# Mutations in a nanobody directed at a Microvirus nonstructural protein

The site on this nonstructural protein from Microvirus sp. posed a mixed chemical problem. Aromatic strand residues, which are costly to leave exposed to water, lay beside a helix bearing acidic, basic and neutral polar groups, which are costly to bury without partners. A binder had to accommodate both. All structures and binding effects were computed, and none was measured.

Target sequence: MQLVALSVFDLKGEFFFPPFFARNEQEGRRSFMNLCRDKSTNIGLNPDDFNLLSIGSFDDSTGLFSPNANGVALFLCNGSSAITP

Starting nanobody (VHH) sequence: QVQLQESGGGLVQAGGSLRLSCAVSGANSIAFKMDWYRQAPGKQRELVASLNVFGWTKYADSVKGRFTITRDNAKNTVYLQMNSLKPEDTAVYYCHADPYNDDSPDGFDKYWGQGTQVTVSS

Numbering is sequential along each chain and follows no antibody scheme. Every mutation was in the binder, and each variant was compared with the template, the best design up to that point.

(1) F54Y/Y100H altered two aromatics. F54 in CDR2 had packed against target F20 and L35, while Y100 in CDR3 had lain against target E27 and R30 and made a backbone hydrogen bond to N34. The variant was predicted to lose much of its affinity. No reliable binding pose emerged. A hydroxyl may have been unwelcome among the nonpolar neighbors of position 54, but the two effects could not be separated.

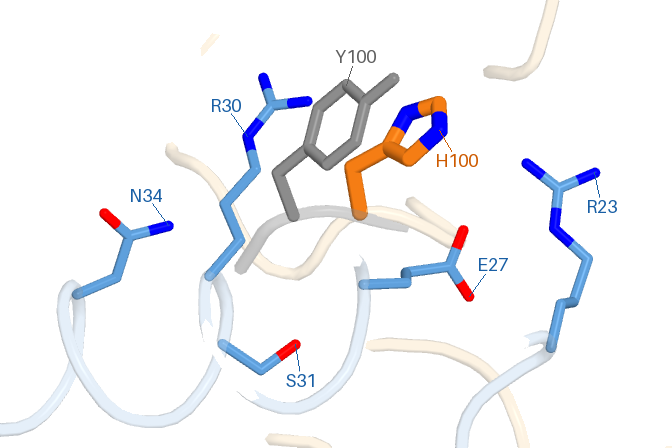
Y100H near target E27, R30 and N34, with the old side chain gray, the new one orange and target residues blue. Throughout, dashed lines are the polar contacts of just the one model drawn; the discussion ignores those that don't recur across predictions.

(2) A31M/Y100E lengthened binder A31 in CDR1, which had touched target A22, and made position 100 acidic. The prediction flagged a possible large loss of affinity. The complex could not be modelled with confidence. Methionine may have needed too much room, or glutamate may have been repelled by target E27 despite the nearby R30.

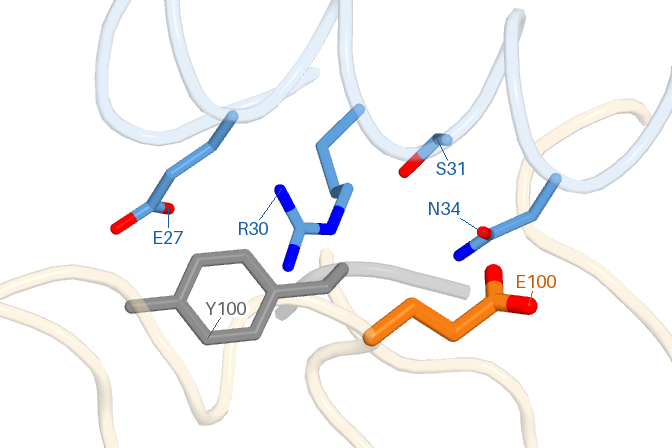
Y100E beside target E27, R30, S31 and N34.

(3) P99H/Y100H changed adjacent CDR3 residues. P99 had rested on target E27 and, like Y100, formed a backbone hydrogen bond to the helix, in its case to S31. With both histidines introduced, predicted affinity fell sharply. The pose became uncertain, perhaps because the loop needed proline's rigidity to present its backbone.

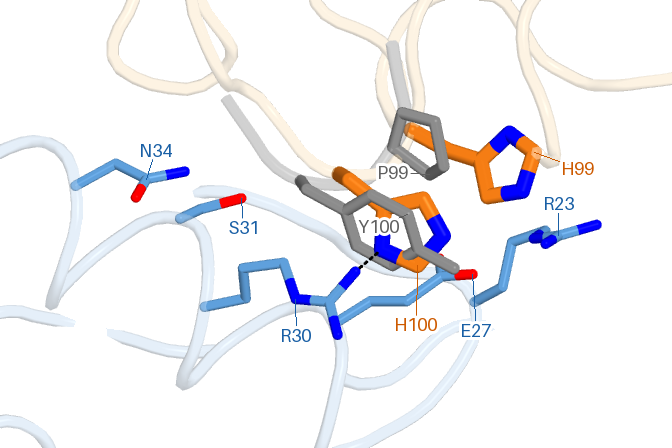
P99H/Y100H with target R23, E27, R30, S31 and N34.

(4) V53M/Y100H paired histidine at 100 with a replacement for CDR2 residue V53, which had contacted target F20. This variant was predicted to gain affinity and became the template. M53 packed against target S31, as F54 now also did, while binder D102 lost its packing against N34. H100 kept all of tyrosine's contacts. The longer, flexible methionine may have fitted the helix better, although neither mutation was tested alone. The tolerance of H100 here shifted suspicion in variants 1 and 3 toward F54Y and P99H.

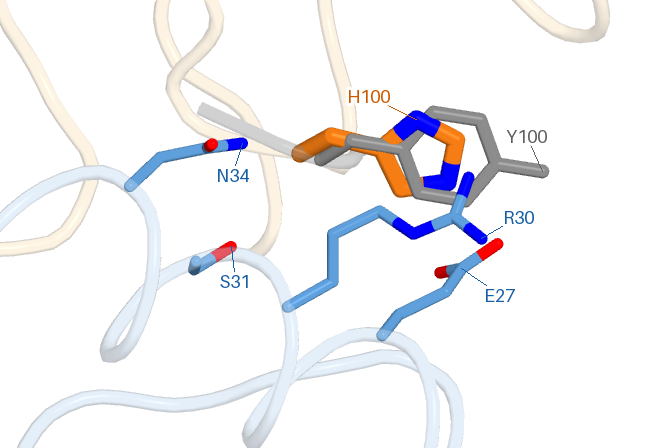
Y100H against target E27, R30, S31 and N34.

(5) F54Y/P99E changed the ring that touched target F20, S31 and L35, together with the proline on target E27. A large drop in affinity was flagged by the prediction. No dependable pose remained. Both mutations had plausible costs: a buried hydroxyl at 54, and a more flexible, acidic residue next to the acidic E27.

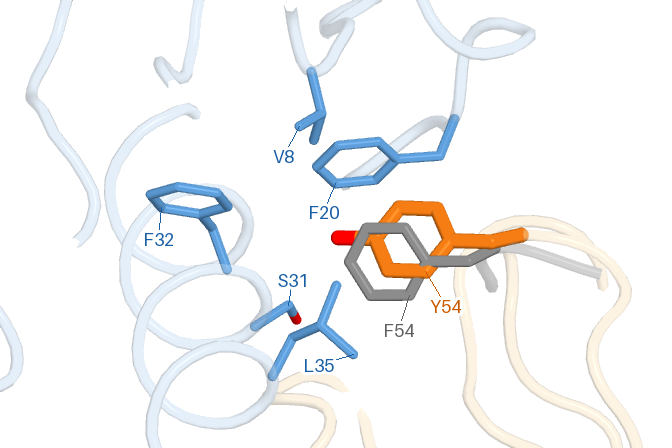
F54Y overlaid on the template pose near target F20, S31, F32 and L35.

(6) P99I/Y111N replaced the same proline and CDR3 residue Y111, which had hydrogen-bonded to target R23. With this pair introduced, computed affinity fell steeply. The binder could not be placed reliably. Isoleucine preserved nonpolar character but not the ring that restrains the backbone, which may have mattered. The contribution of Y111N was unresolved.

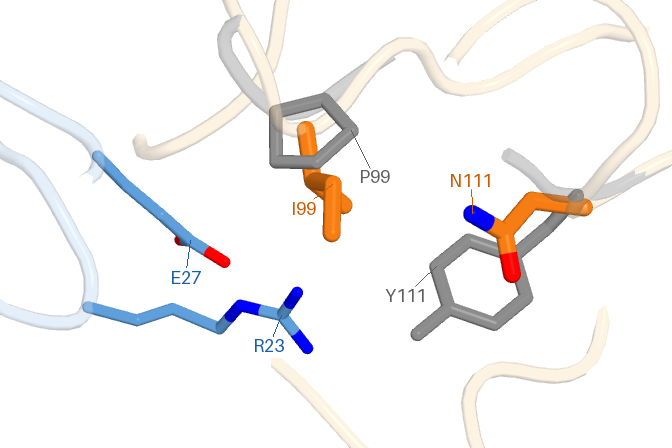
P99I/Y111N overlaid on the template pose beside target R23 and E27.

(7) F54A/N101L removed the ring at 54 and the amide of CDR3 residue N101, both of which had touched target S31. The variant was predicted to bind far more weakly. It yielded no convincing complex. Alanine probably left a gap by target F20 and L35, and leucine offered no side-chain hydrogen bonding to the polar helix face.

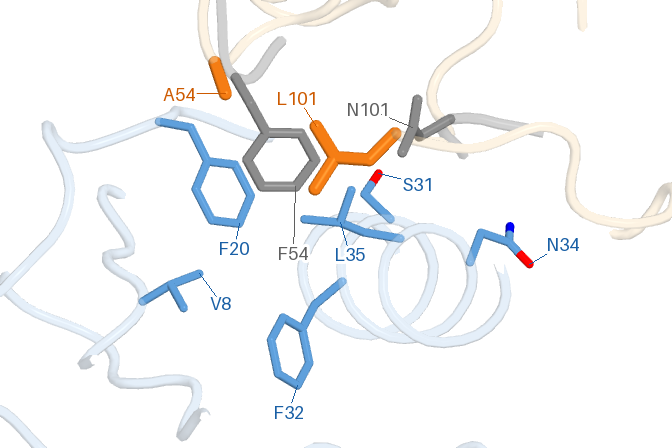
F54A/N101L overlaid on the template pose among target F20, S31, N34 and L35.

(8) K58Y/D102N neutralized two charges. K58 in CDR2 had formed a salt bridge with target D38, whereas D102 in CDR3 now only grazed target N34. The calculation flagged a possible severe loss of affinity. No pose was well supported. Removal of the salt bridge was the more obvious liability, though an effect of D102N on loop shape could not be excluded.

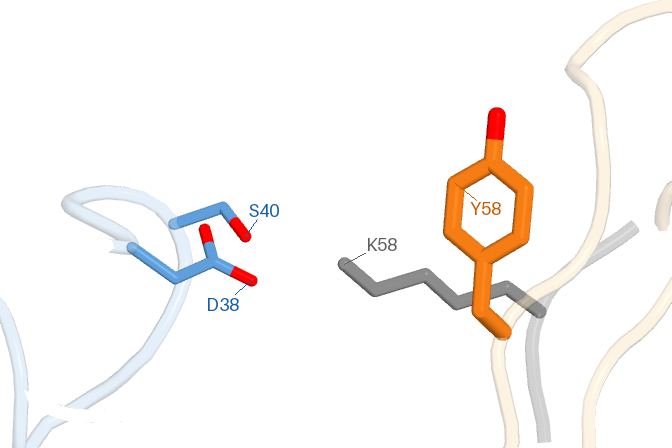
K58Y near target D38 and S40.

(9) N28D/H100Y restored tyrosine against target E27 and R30 and changed CDR1 residue N28, which had packed on target L3 and hydrogen-bonded to D60. With these mutations, modelled affinity dropped sharply. The binding geometry was undetermined. Because the starting design had accommodated Y100, the likelier cause was aspartate, which would exchange a hydrogen-bond donor for a charge repelled by D60.

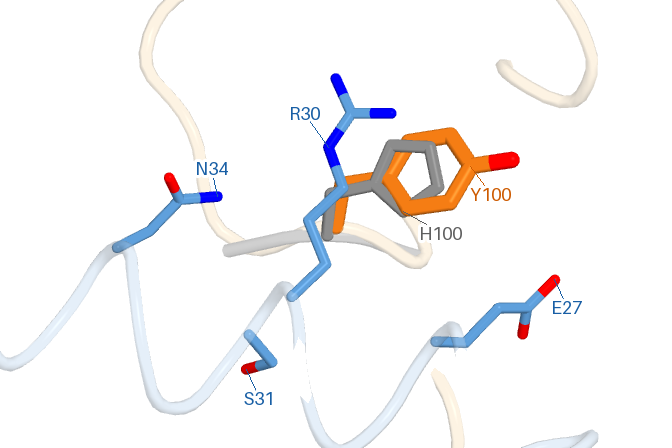
H100Y beside target E27, R30, S31 and N34.

(10) P99I/D102E replaced the proline on target E27 and lengthened the acid that brushed target N34. The variant was predicted to suffer a large loss of affinity. Again no reliable pose was found. D102E was chemically conservative, so the recurrence of P99I pointed toward the proline without isolating it.

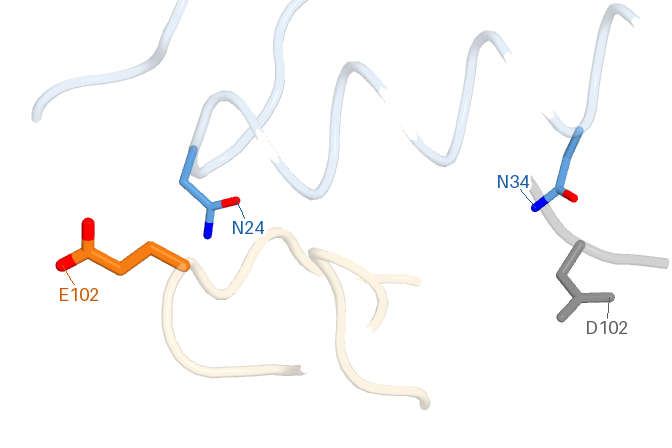
D102E overlaid on the template pose near target N24 and N34.

(11) W56L/Y111E removed two aromatics. W56 in CDR2 had packed against target F17 and L35, and Y111 had hydrogen-bonded to target R23. The prediction flagged a possible gain in affinity, and the variant became the template, retaining M53 and H100. L56 made only glancing contact with target L35 and T41, and E111 had no persistent partner. Binder N101 gained a hydrogen bond to the backbone of target S31, while H100 lost its packing on E27. The contacts at the mutated positions did not explain the gain, although less bulk may have let CDR3 settle differently. The dispensability of Y111 also made P99I the stronger suspect in variant 6.

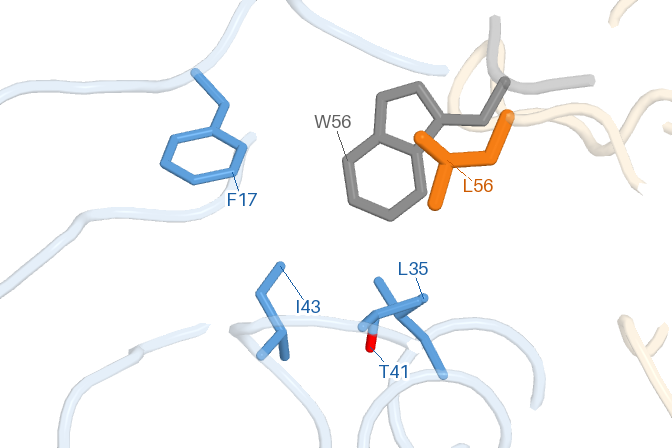
W56L with target F17, L35, T41 and I43.

(12) I30V/P99I shortened binder I30 in CDR1, which had packed against target F21, and again replaced the proline on target E27. With both in place, predicted affinity fell steeply. No credible pose resulted. Valine may have thinned the contact with F21, but P99I had now accompanied a loss with three different partners, consistent with a need for proline's restraint.

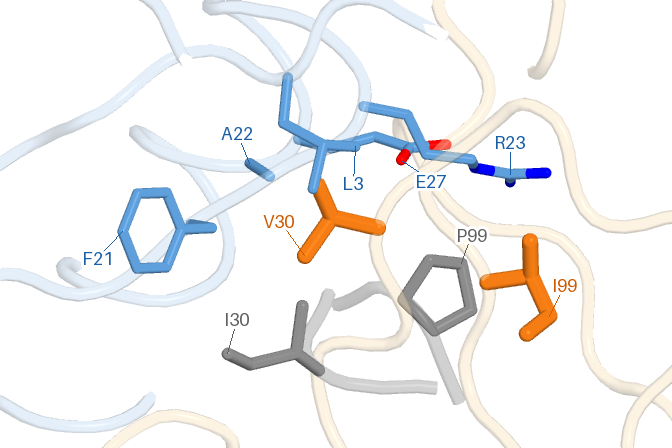
I30V/P99I overlaid on the template pose near target F21, A22, R23 and E27.

(13) H100D/N101S changed two residues on the target helix. H100 had packed on R30 and made a backbone hydrogen bond to N34, while N101 had packed on S31 and bonded to its backbone. The variant was expected to lose substantial affinity. Its pose was unresolved. Aspartate lacked a ring to lay against R30 and added charge near E27, and serine may have been too short to replace asparagine.

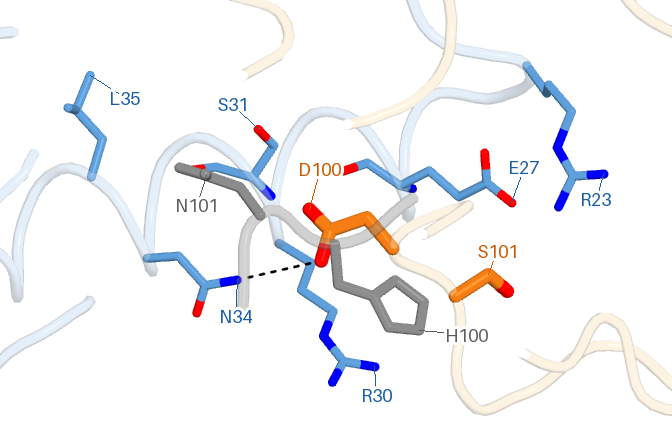
H100D/N101S facing target E27, R30, S31 and N34.

(14) F54H/N101H replaced that asparagine and F54, which in this template contacted target F20, S31, F32 and L35. A possible large affinity loss was flagged computationally. The model gave no trustworthy placement. Histidine kept a ring at 54, but a smaller, polar one probably suited this largely hydrophobic patch poorly. At 101 it may have disturbed the hydrogen-bond geometry.

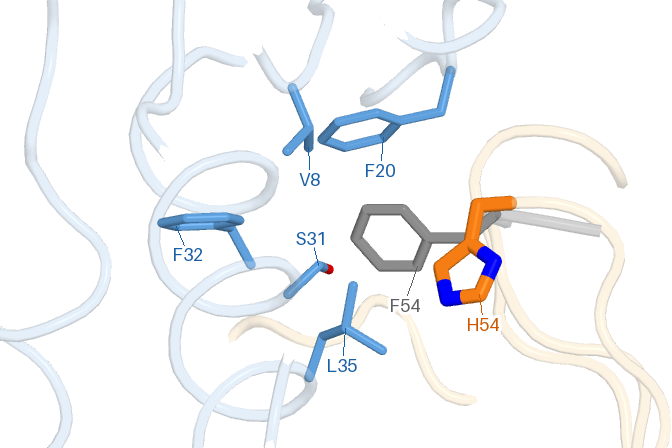
F54H overlaid on the template pose among target F20, S31, F32 and L35.

(15) I30L/K58E changed the branching of the side chain on target F21 and reversed the charge paired with target D38. With the pair introduced, computed affinity declined sharply. No pose could be assigned with confidence. Turning a salt bridge into a repulsion was the simplest explanation and agreed with variant 8, though leucine might also have packed differently.

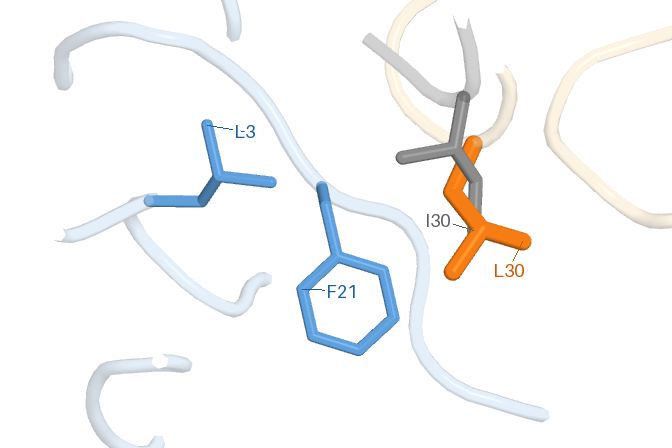
I30L beside target L3 and F21.

(16) P99T/D102T placed threonine at the position contacting target E27 and S31 and at the one skimming N34. The variant was predicted to bind much more weakly. It lacked a well-defined pose. Like the other replacements at 99, threonine would have loosened the backbone, and the role of D102T remained unknown.

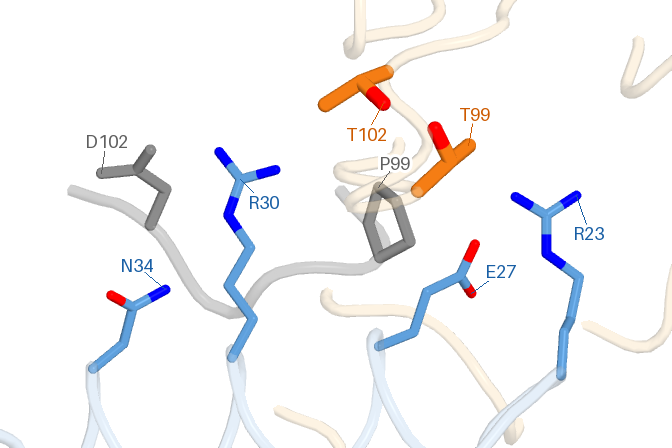
P99T/D102T with target R23, E27, R30 and N34.

(17) N28K/F108L altered the asparagine touching target L3 and D60, along with CDR3 residue F108, which had no steady contact with the target. The prediction flagged a possible major loss of affinity. No reliable complex formed in the model. Lysine complemented D60 in charge, so the loss, taken with variant 9, suggested that the short, neutral amide mattered. Alternatively, F108 may have supported the loop from within.

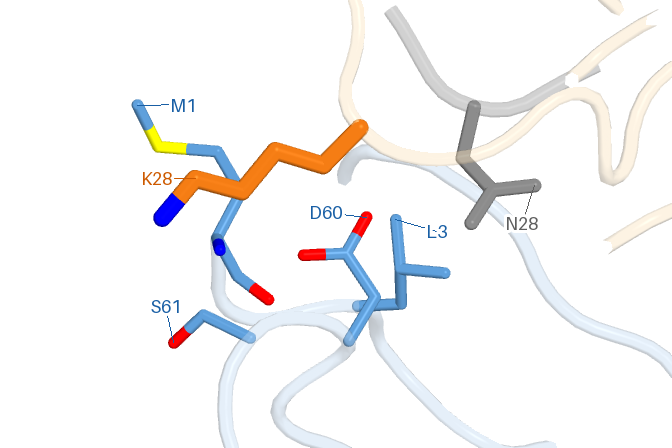
N28K overlaid on the template pose near target L3, D60 and S61.

(18) A31M/F54I enlarged the alanine against target A22 and replaced the ring contacting target F20, S31, F32 and L35. With these changes, predicted affinity fell markedly. The pose was again uncertain. Isoleucine was hydrophobic but may not have reproduced the flat surface of phenylalanine. Crowding by A31M, also present in variant 2, was equally plausible.

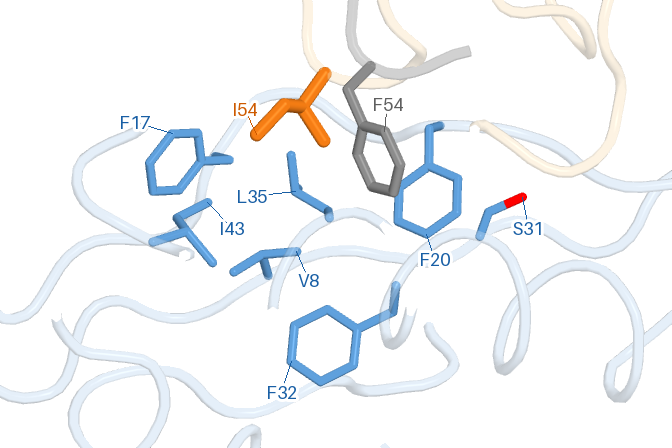
F54I among target F20, S31, F32 and L35.

(19) F54E/D109G put an acid in place of the same ring and removed one from CDR3, where D109 had sat close to the like charge of target E27. The variant was predicted to lose a great deal of affinity. No pose was convincing. Any relief of repulsion was probably outweighed by burying a carboxylate among hydrophobic residues, or by the flexibility of glycine.

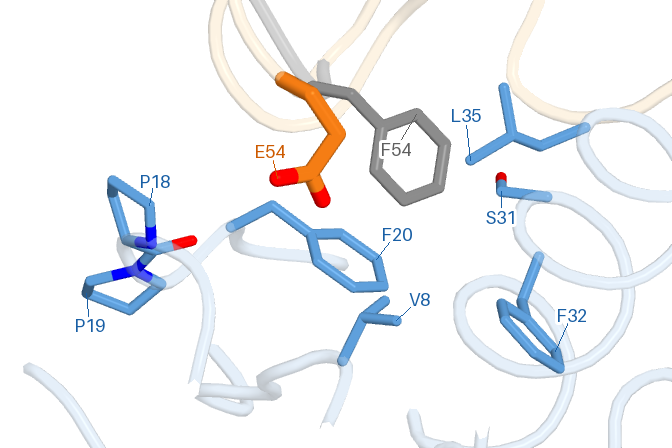
F54E overlaid on the template pose near target F20, S31, F32 and L35.

The best design overall was variant 11, carrying V53M/W56L/Y100H/Y111E. It was predicted to bind far better than the starting nanobody, although its modelled interface was only moderately confident.

Final sequence: QVQLQESGGGLVQAGGSLRLSCAVSGANSIAFKMDWYRQAPGKQRELVASLNMFGLTKYADSVKGRFTITRDNAKNTVYLQMNSLKPEDTAVYYCHADPHNDDSPDGFDKEWGQGTQVTVSS

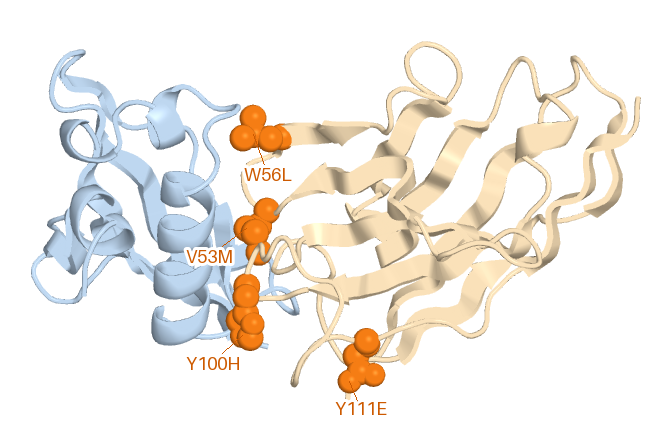
The final complex, with the target pale blue, the binder pale orange and side chains that differ from the start as orange spheres.

Because mutations came in pairs, preferences at single positions remained inferences. The predictions favored phenylalanine at binder position 54, against target F20, S31, F32 and L35, and every variant with a smaller, aliphatic, more polar or charged residue there fared far worse. Along the target helix they favored methionine at 53 against S31, a rigid proline at 99, a ring such as histidine at 100 against R30, and asparagine at 101 to bond with the S31 backbone.

Around this core, the favored binder kept a positive K58 opposite target D38 and a neutral N28 by target L3 and D60. Binder I30, the small A31 and the aromatic F32, which was never varied, covered target F21, A22 and R23, respectively. Large aromatics at 56 and 111 appeared unnecessary. The predictions argued against replacing F54 or P99, adding bulk at binder position 31, and introducing acids beside target E27, D38 or D60.